Designing a minibinder against a Microbacterium protein domain

The target is a protein-tyrosine-phosphatase-like N-terminal domain-containing protein from Microbacterium, and its sequence here may represent a single domain. The site spans two helical stretches and the loop between them.

Target sequence: MNAHRGQDGLLSPDLVLHRAAERLAHQFTGTVNEETVERVVFESYTALARTAAVTTHLPTVAEKFARDRLTAAS

Starting binder, 81 residues: DNSKNYKKKILKLLKQLKKQYAKISGDPDTIKEIAELSKKAEASNLSPKDEEFAVALVEVAIENPEEVPSIVKELKVIFAQ

Predicted structure:
């Protein structure tokens, strides 16, 4: 497993985001490759993490934003 | 296009959340807090990014009833800004 660790200046709940990327990759099978899905999920999370006032559901919101982006791109 | 008026969308979603949560016999104190959130949201002056994030949180709560109490706590923080 080639997991990202310690991306520049941000703590990422690596396992939670990888699980989210796996769920989305299944949803977009045949439409968007898994590497692209994973990238969009982590980018969405990183962007939200820079400014979020609350963080308990940050990975879930990131997954939701990533799903919207991937749906629009499909 | 109504995408620029997140406040109206937040108020609509909070009304939906309250109705759905009450319908599944959700915690009465939490239902009361959702009603109070609607007043706070109406009075709030959030940035568009904070409003977009708040919309997403309410949608997550609608989709995941078990997370409603914790999401309501977070929405209180957001609308208190």
């Amino acid at each position: 497993m080639n997991a990202h660790r310690g991306q520049d200046g941000l703590l990422s709940p690596d396992l939670v985001l990888h699980r989210a990327a796996e769920r989305l990759a299944h949803q977009f099978t045949g439409t968007v490759n898994e590497e692209t899905v994973e990238r969009v999920v982590f980018e969405s999370y990183t962007a939200l993490a820079r400014t979020a006032a609350v963080t308990t559901h940050l990975p879930t919101v990131a997954e939701k934003f990533a799903r919207d982006r991937l749906t629009a791109a499909s | 296009d109504n995408s620029k008026n997140y406040k109206k969308k937040i108020l609509k979603l909070l009304k939906q959340l309250k109705k759905q949560y009450a319908k599944i016999s959700g915690d009465p104190d939490t239902i009361k807090e959702i009603a109070e959130l609607s007043k706070k949201a109406e009075a709030s002056n959030l940035s568009p990014k904070d409003e977009e994030f708040a919309v997403a949180l309410v949608e997550v709560a609608i989709e995941n009833p078990e997370e409603v109490p914790s999401i309501v706590k977070e929405l209180k923080v957001i609308f208190a800004q």

The binder initially meets the site with its third and fourth helices. All structures and binding effects here are model predictions, not experimental findings. Each variant is made from, and compared with, the best design so far, called the template. Substitutions always refer to the binder.

1. Q: How does A56T look for binding? A: Poor; predicted binding deteriorates. Ala56, in helix 3, rests against the target's Val61 and Phe65. Threonine keeps Val61 but trades Phe65 for Lys64. A branched, polar side chain may fit this snug hydrophobic spot less well than a methyl group.

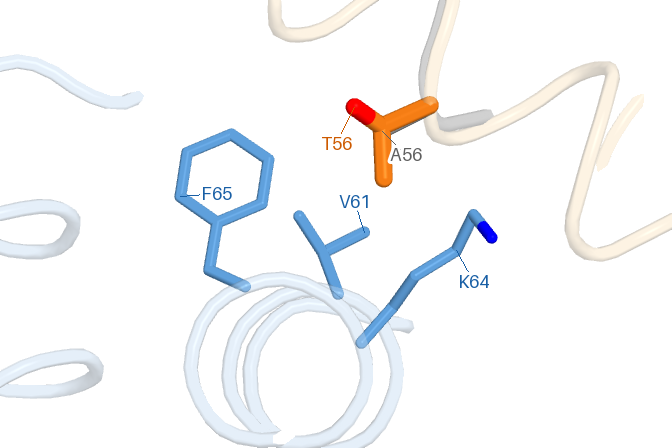
A56T beside target Val61, Lys64 and Phe65, with the old side chain gray, the new one orange and target residues blue. The close-ups each come from a single predicted structure, whose polar contacts are dashed; the text follows the consensus of the predictions, so the two can differ.

2. Q: Does the F53Q variant show enhanced affinity over the template? A: No, predicted affinity is diminished. Phe53, in helix 3, nestles among the target's Leu48, Val54, Leu58 and Val61. Glutamine gives up that packing for a hydrogen bond to the Val54 backbone, apparently poor compensation in this pose.

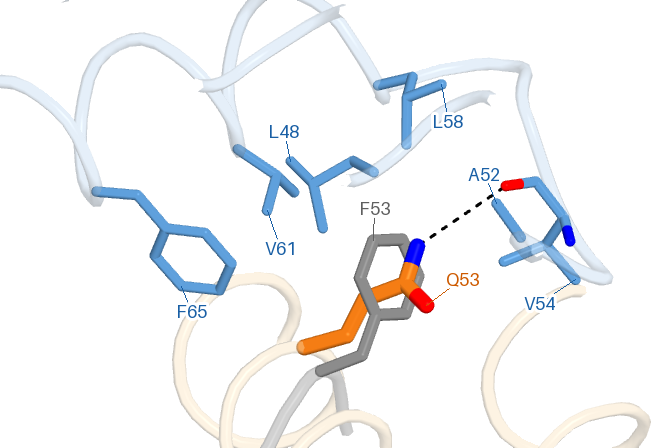
F53Q with target Leu48, Val54, Leu58 and Val61.

3. Q: Judge the E67I variant: does binding to the target drop? A: No, it is predicted to hold steady. Glu67, in helix 4, only grazes the target's His57, whereas isoleucine lies against it. Losses elsewhere, including the salt bridge from binder Glu63 to target Lys64, may cancel the gain. The template stays.

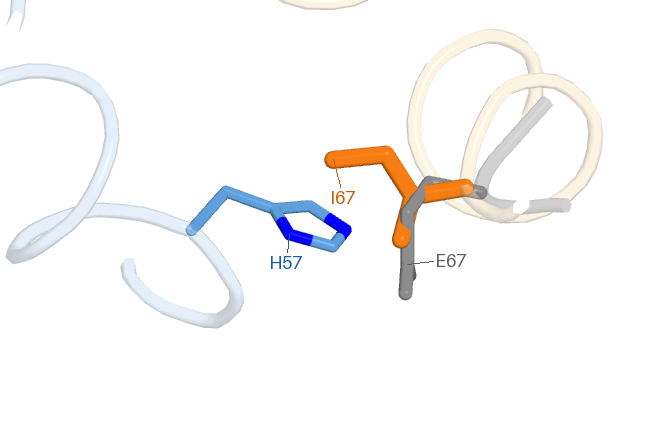
E67I beside target His57.

4. Q: Does F53Q/E67W/V68A outperform the template at binding? A: No, it is predicted to underperform badly. No reliable pose emerges, so the new contacts are unknown. Binder Val68 has no steady hold on the target to lose. Removing the Phe53 ring plausibly contributes, but the substitutions cannot be separated.

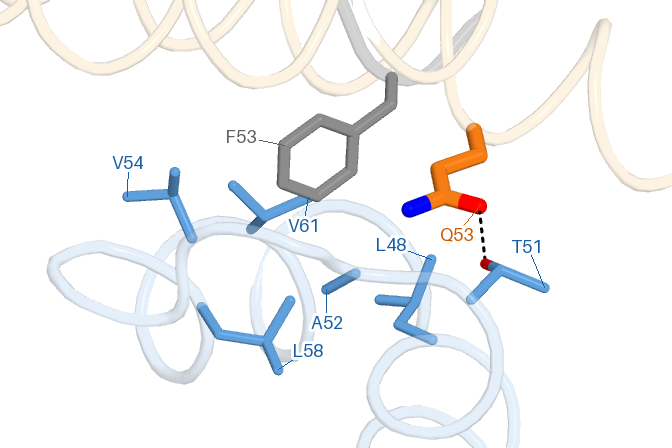
F53Q with target Leu48, Val54, Leu58 and Val61.

5. Q: How does F53Q/A56T/E67W look for binding? A: Very poor; predicted binding deteriorates sharply, and the binder again cannot be placed with confidence. Both helix 3 substitutions are unfavorable alone and disturb neighboring hydrophobic contacts. Tryptophan at 67 does not rescue them, and its own effect is unclear.

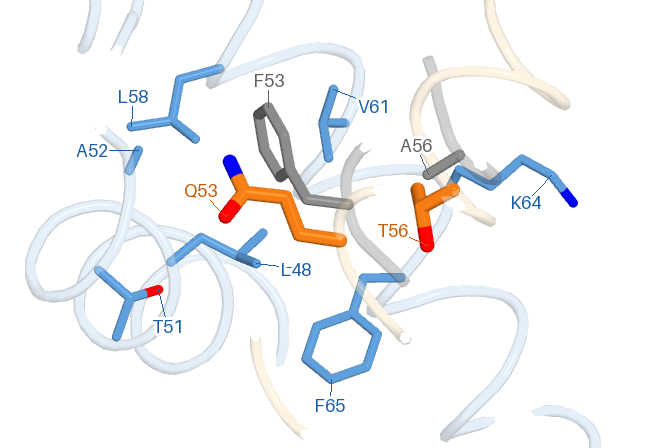
F53Q/A56T with target Leu48, Leu58, Val61, Lys64 and Phe65.

6. Q: Does E67Q/E74Y/V77F show enhanced affinity over the template? A: No, predicted affinity is greatly diminished, with no dependable pose. In the template, helix 4 holds the target's loop: Glu74 hydrogen-bonds to Thr56 and the backbone of Thr55 and Thr56, while Val77 touches Val54. Aromatic rings might disrupt this arrangement, though no single substitution can be blamed.

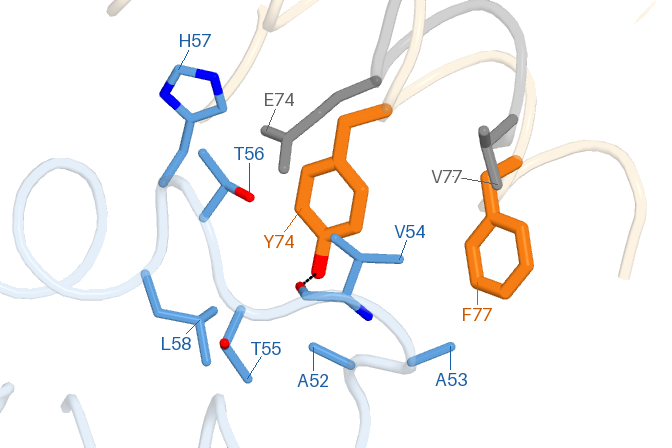
E74Y/V77F with target Val54, Thr55, Thr56 and His57.

7. Q: Judge the L57V variant: does binding drop? A: Yes, it drops steeply in the prediction. Binder Leu57, in helix 3, contacts the target's His57 and Val61. The shorter valine hardly reaches Val61, and the hydrogen bond from binder Ser70 to target His57 disappears. This position seems to need more reach.

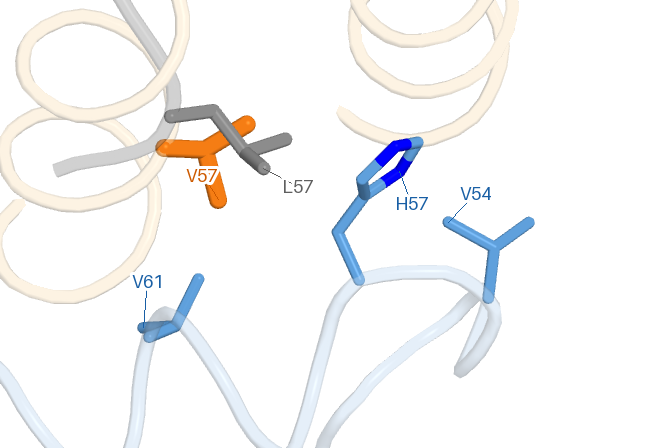
L57V with target Val54, His57 and Val61.

8. Q: Does F53W outperform the template at binding? A: No, it is expected to underperform by a wide margin, and its placement is uncertain. Tryptophan is aromatic like phenylalanine, but may be too large for the space among the target's Leu48, Val54, Leu58 and Val61.

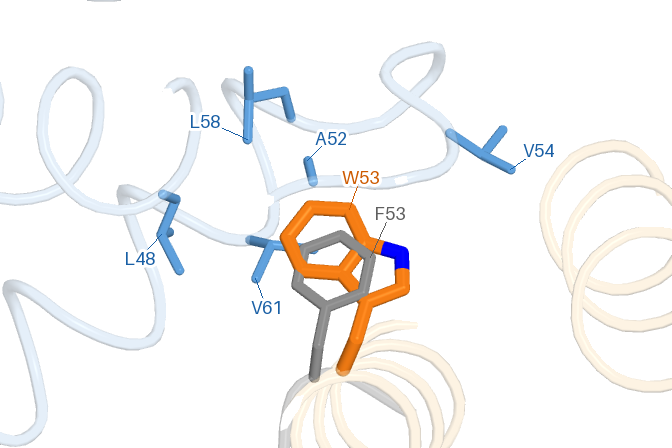
F53W with target Leu48, Val54, Leu58 and Val61.

9. Q: How does Q81D look for binding? A: Poor; computed binding deteriorates. Gln81, at the binder's C-terminus, brushes the target's Ala53, while the shorter, negatively charged aspartate makes no lasting contact. So faint a touch hardly explains the decline.

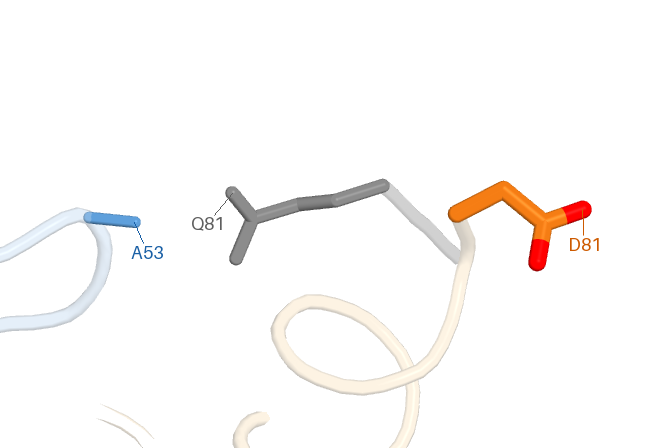
Q81D near target Ala53.

10. Q: Does L57H show enhanced affinity over the template? A: Yes, predicted affinity is enhanced. The binder's new histidine stays against target Val61 but loses leucine's contact with target His57. Its ring offers reach that valine lacks, yet the contacts do not explain why it beats leucine. L57H is carried forward in the new template.

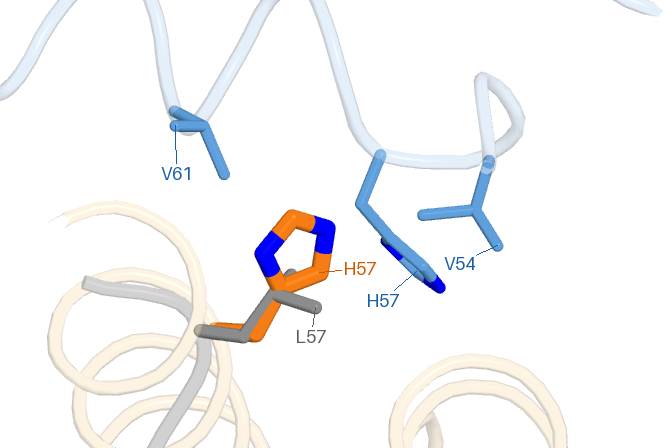
L57H with target Val54, His57 and Val61.

11. Q: Judge the E74N variant: does binding drop? A: Yes, predicted binding drops sharply. Glu74 hydrogen-bonds to target Thr56; the shorter asparagine instead bonds to the backbone of Ala53 and Val54 and touches Ala52. The pose shifts, taking binder Phe53 from target Val54, Leu58 and Val61 to Ala47 and Phe65. Binder Glu59 also nears the like-charged target Asp68. The new contacts apparently fail to repay these costs.

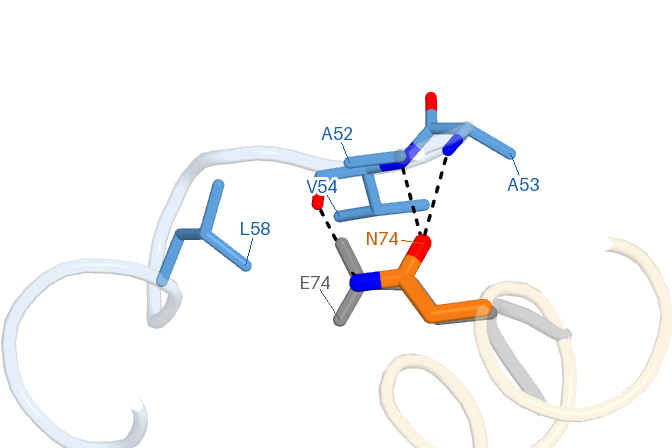
E74N with target Ala52, Ala53, Val54 and Leu58, the old binder overlaid on the new pose.

12. Q: Does E52N/E67W/E74N outperform the template at binding? A: Yes, it is predicted to outperform. The pose shifts similarly, with Asn74 again bonded to the target's loop backbone. Asn52, in helix 3, touches target Phe65 as glutamate does, while Trp67 extends its position's contact from target His57 to Thr60. Since E74N alone is unfavorable, one or both companions probably support the shifted pose. All three substitutions enter the template.

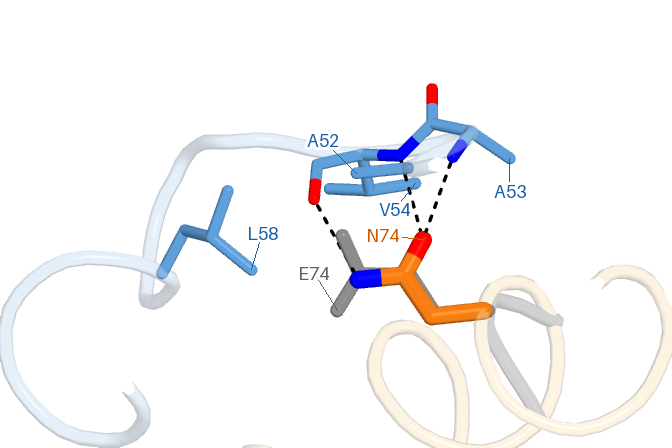
E74N with target Ala52, Ala53, Val54 and Leu58, the old binder overlaid on the new pose.

13. Q: How does F53Q look for binding on this template? A: Promising; predicted binding improves. Position 53 now faces the target's Ala47, Leu48 and Phe65, and glutamine keeps all these contacts. Binder Asp50 also gains a salt bridge to target Arg50. Unlike in variant 2, the ring has already left its original hydrophobic niche, which may be why a flexible, polar replacement now helps. F53Q joins the template.

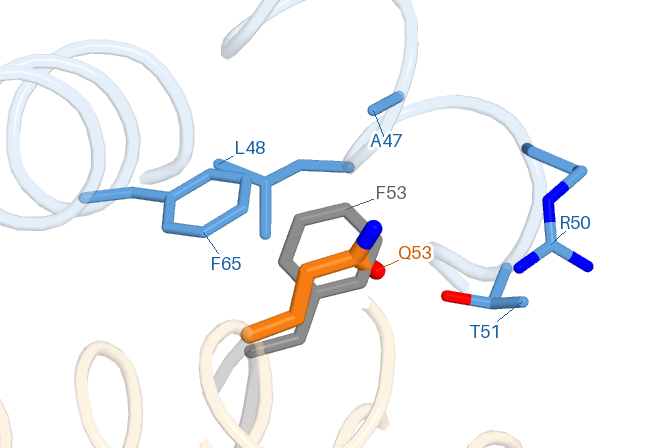
F53Q with target Ala47, Leu48, Arg50 and Phe65.

14. Q: Does W67E show enhanced affinity over the template? A: No, predicted affinity is much diminished. Trp67 covers the target's His57 and Thr60. Glutamate still touches His57 and adds a hydrogen bond to it, but loses Thr60. This isolated reversal suggests that the broad ring is an important support for the shifted pose.

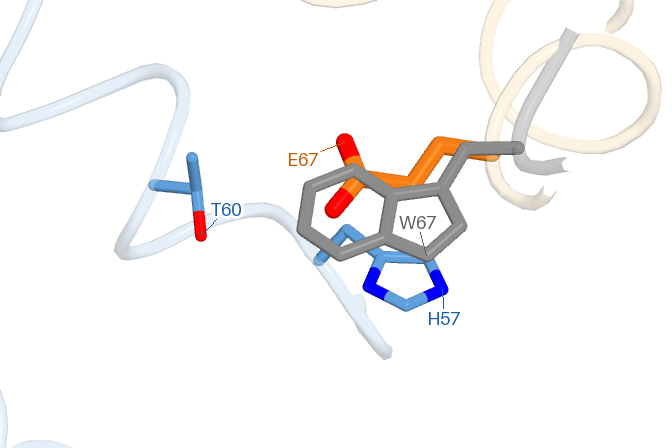
W67E with target His57 and Thr60.

15. Q: Judge the N52Y variant: does binding drop? A: Yes, modelled binding drops heavily. In this template Asn52 only skims target Phe65. Tyrosine presses against it, but binder Ala56 loses target Lys64. The bulky ring may nudge helix 3 out of place, so closer contact locally need not help overall.

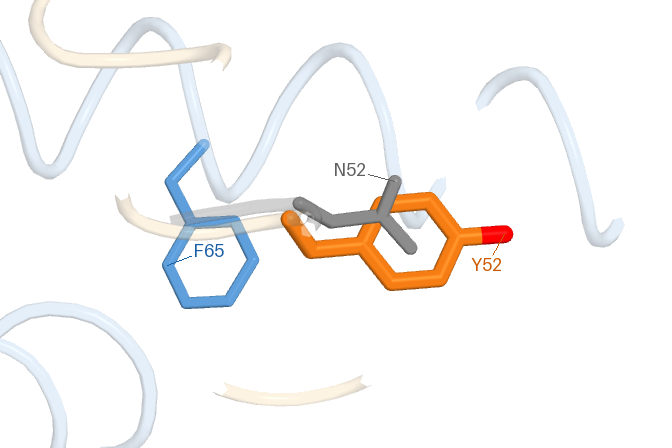
N52Y beside target Phe65.

16. Q: Does E59F/W67S/V77T outperform the template at binding? A: No, it is predicted to underperform. Phe59, in helix 3, avoids the like-charge approach to target Asp68 but forfeits the salt bridge to Lys64. Ser67 keeps target His57 and loses Thr60, while Thr77 touches target Thr51 as valine does. The losses at 59 and 67 could both contribute, and the template stays.

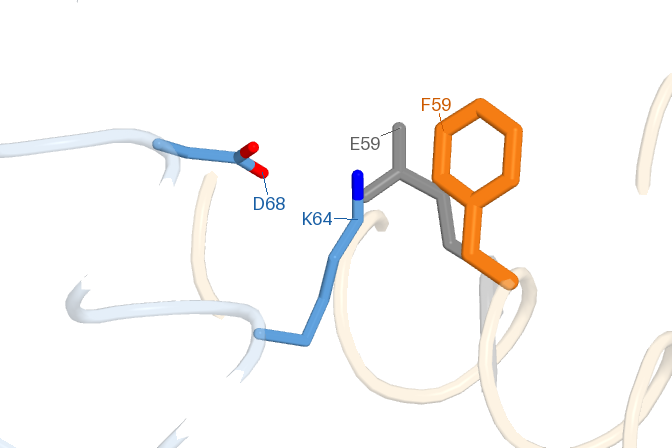
E59F with target Lys64 and Asp68.

The best design overall is variant 13, carrying E52N/F53Q/L57H/E67W/E74N. It is predicted to bind far better than the starting design, with a confidently modelled interface.

Final sequence: DNSKNYKKKILKLLKQLKKQYAKISGDPDTIKEIAELSKKAEASNLSPKDENQAVAHVEVAIENPEWVPSIVKNLKVIFAQ

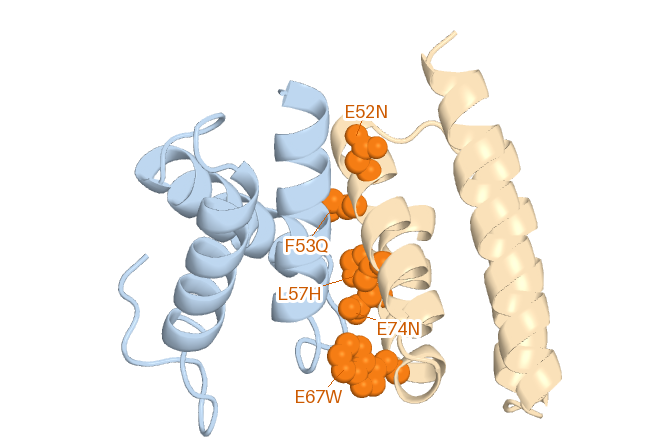
The final complex, with the target pale blue, the binder pale orange and side chains that differ from the start as orange spheres.

What does this target want from a binder? In helix 3, the predictions favor histidine at 57 against target Val61, small Ala56 beside target Lys64 and Phe65, and a modest side chain such as asparagine at 52. Position 53 depends on the pose: phenylalanine suits the original hydrophobic niche, and glutamine the shifted site at target Ala47, Leu48 and Phe65. The favored design also pairs binder Asp50 with target Arg50 and binder Glu59 with target Lys64, though neither salt bridge is tested alone.

In helix 4, the predictions favor a broad Trp67 ring over target His57 and Thr60, together with Asn74 hydrogen-bonding to the target's loop backbone. They disfavor E74N without its companions, glutamate at 67 in the shifted pose and tyrosine at 52. In the original pose, they also disfavor tryptophan at 53, threonine at 56, valine at 57 and aspartate at 81. Once the pose moves, earlier substitutions deserve another look.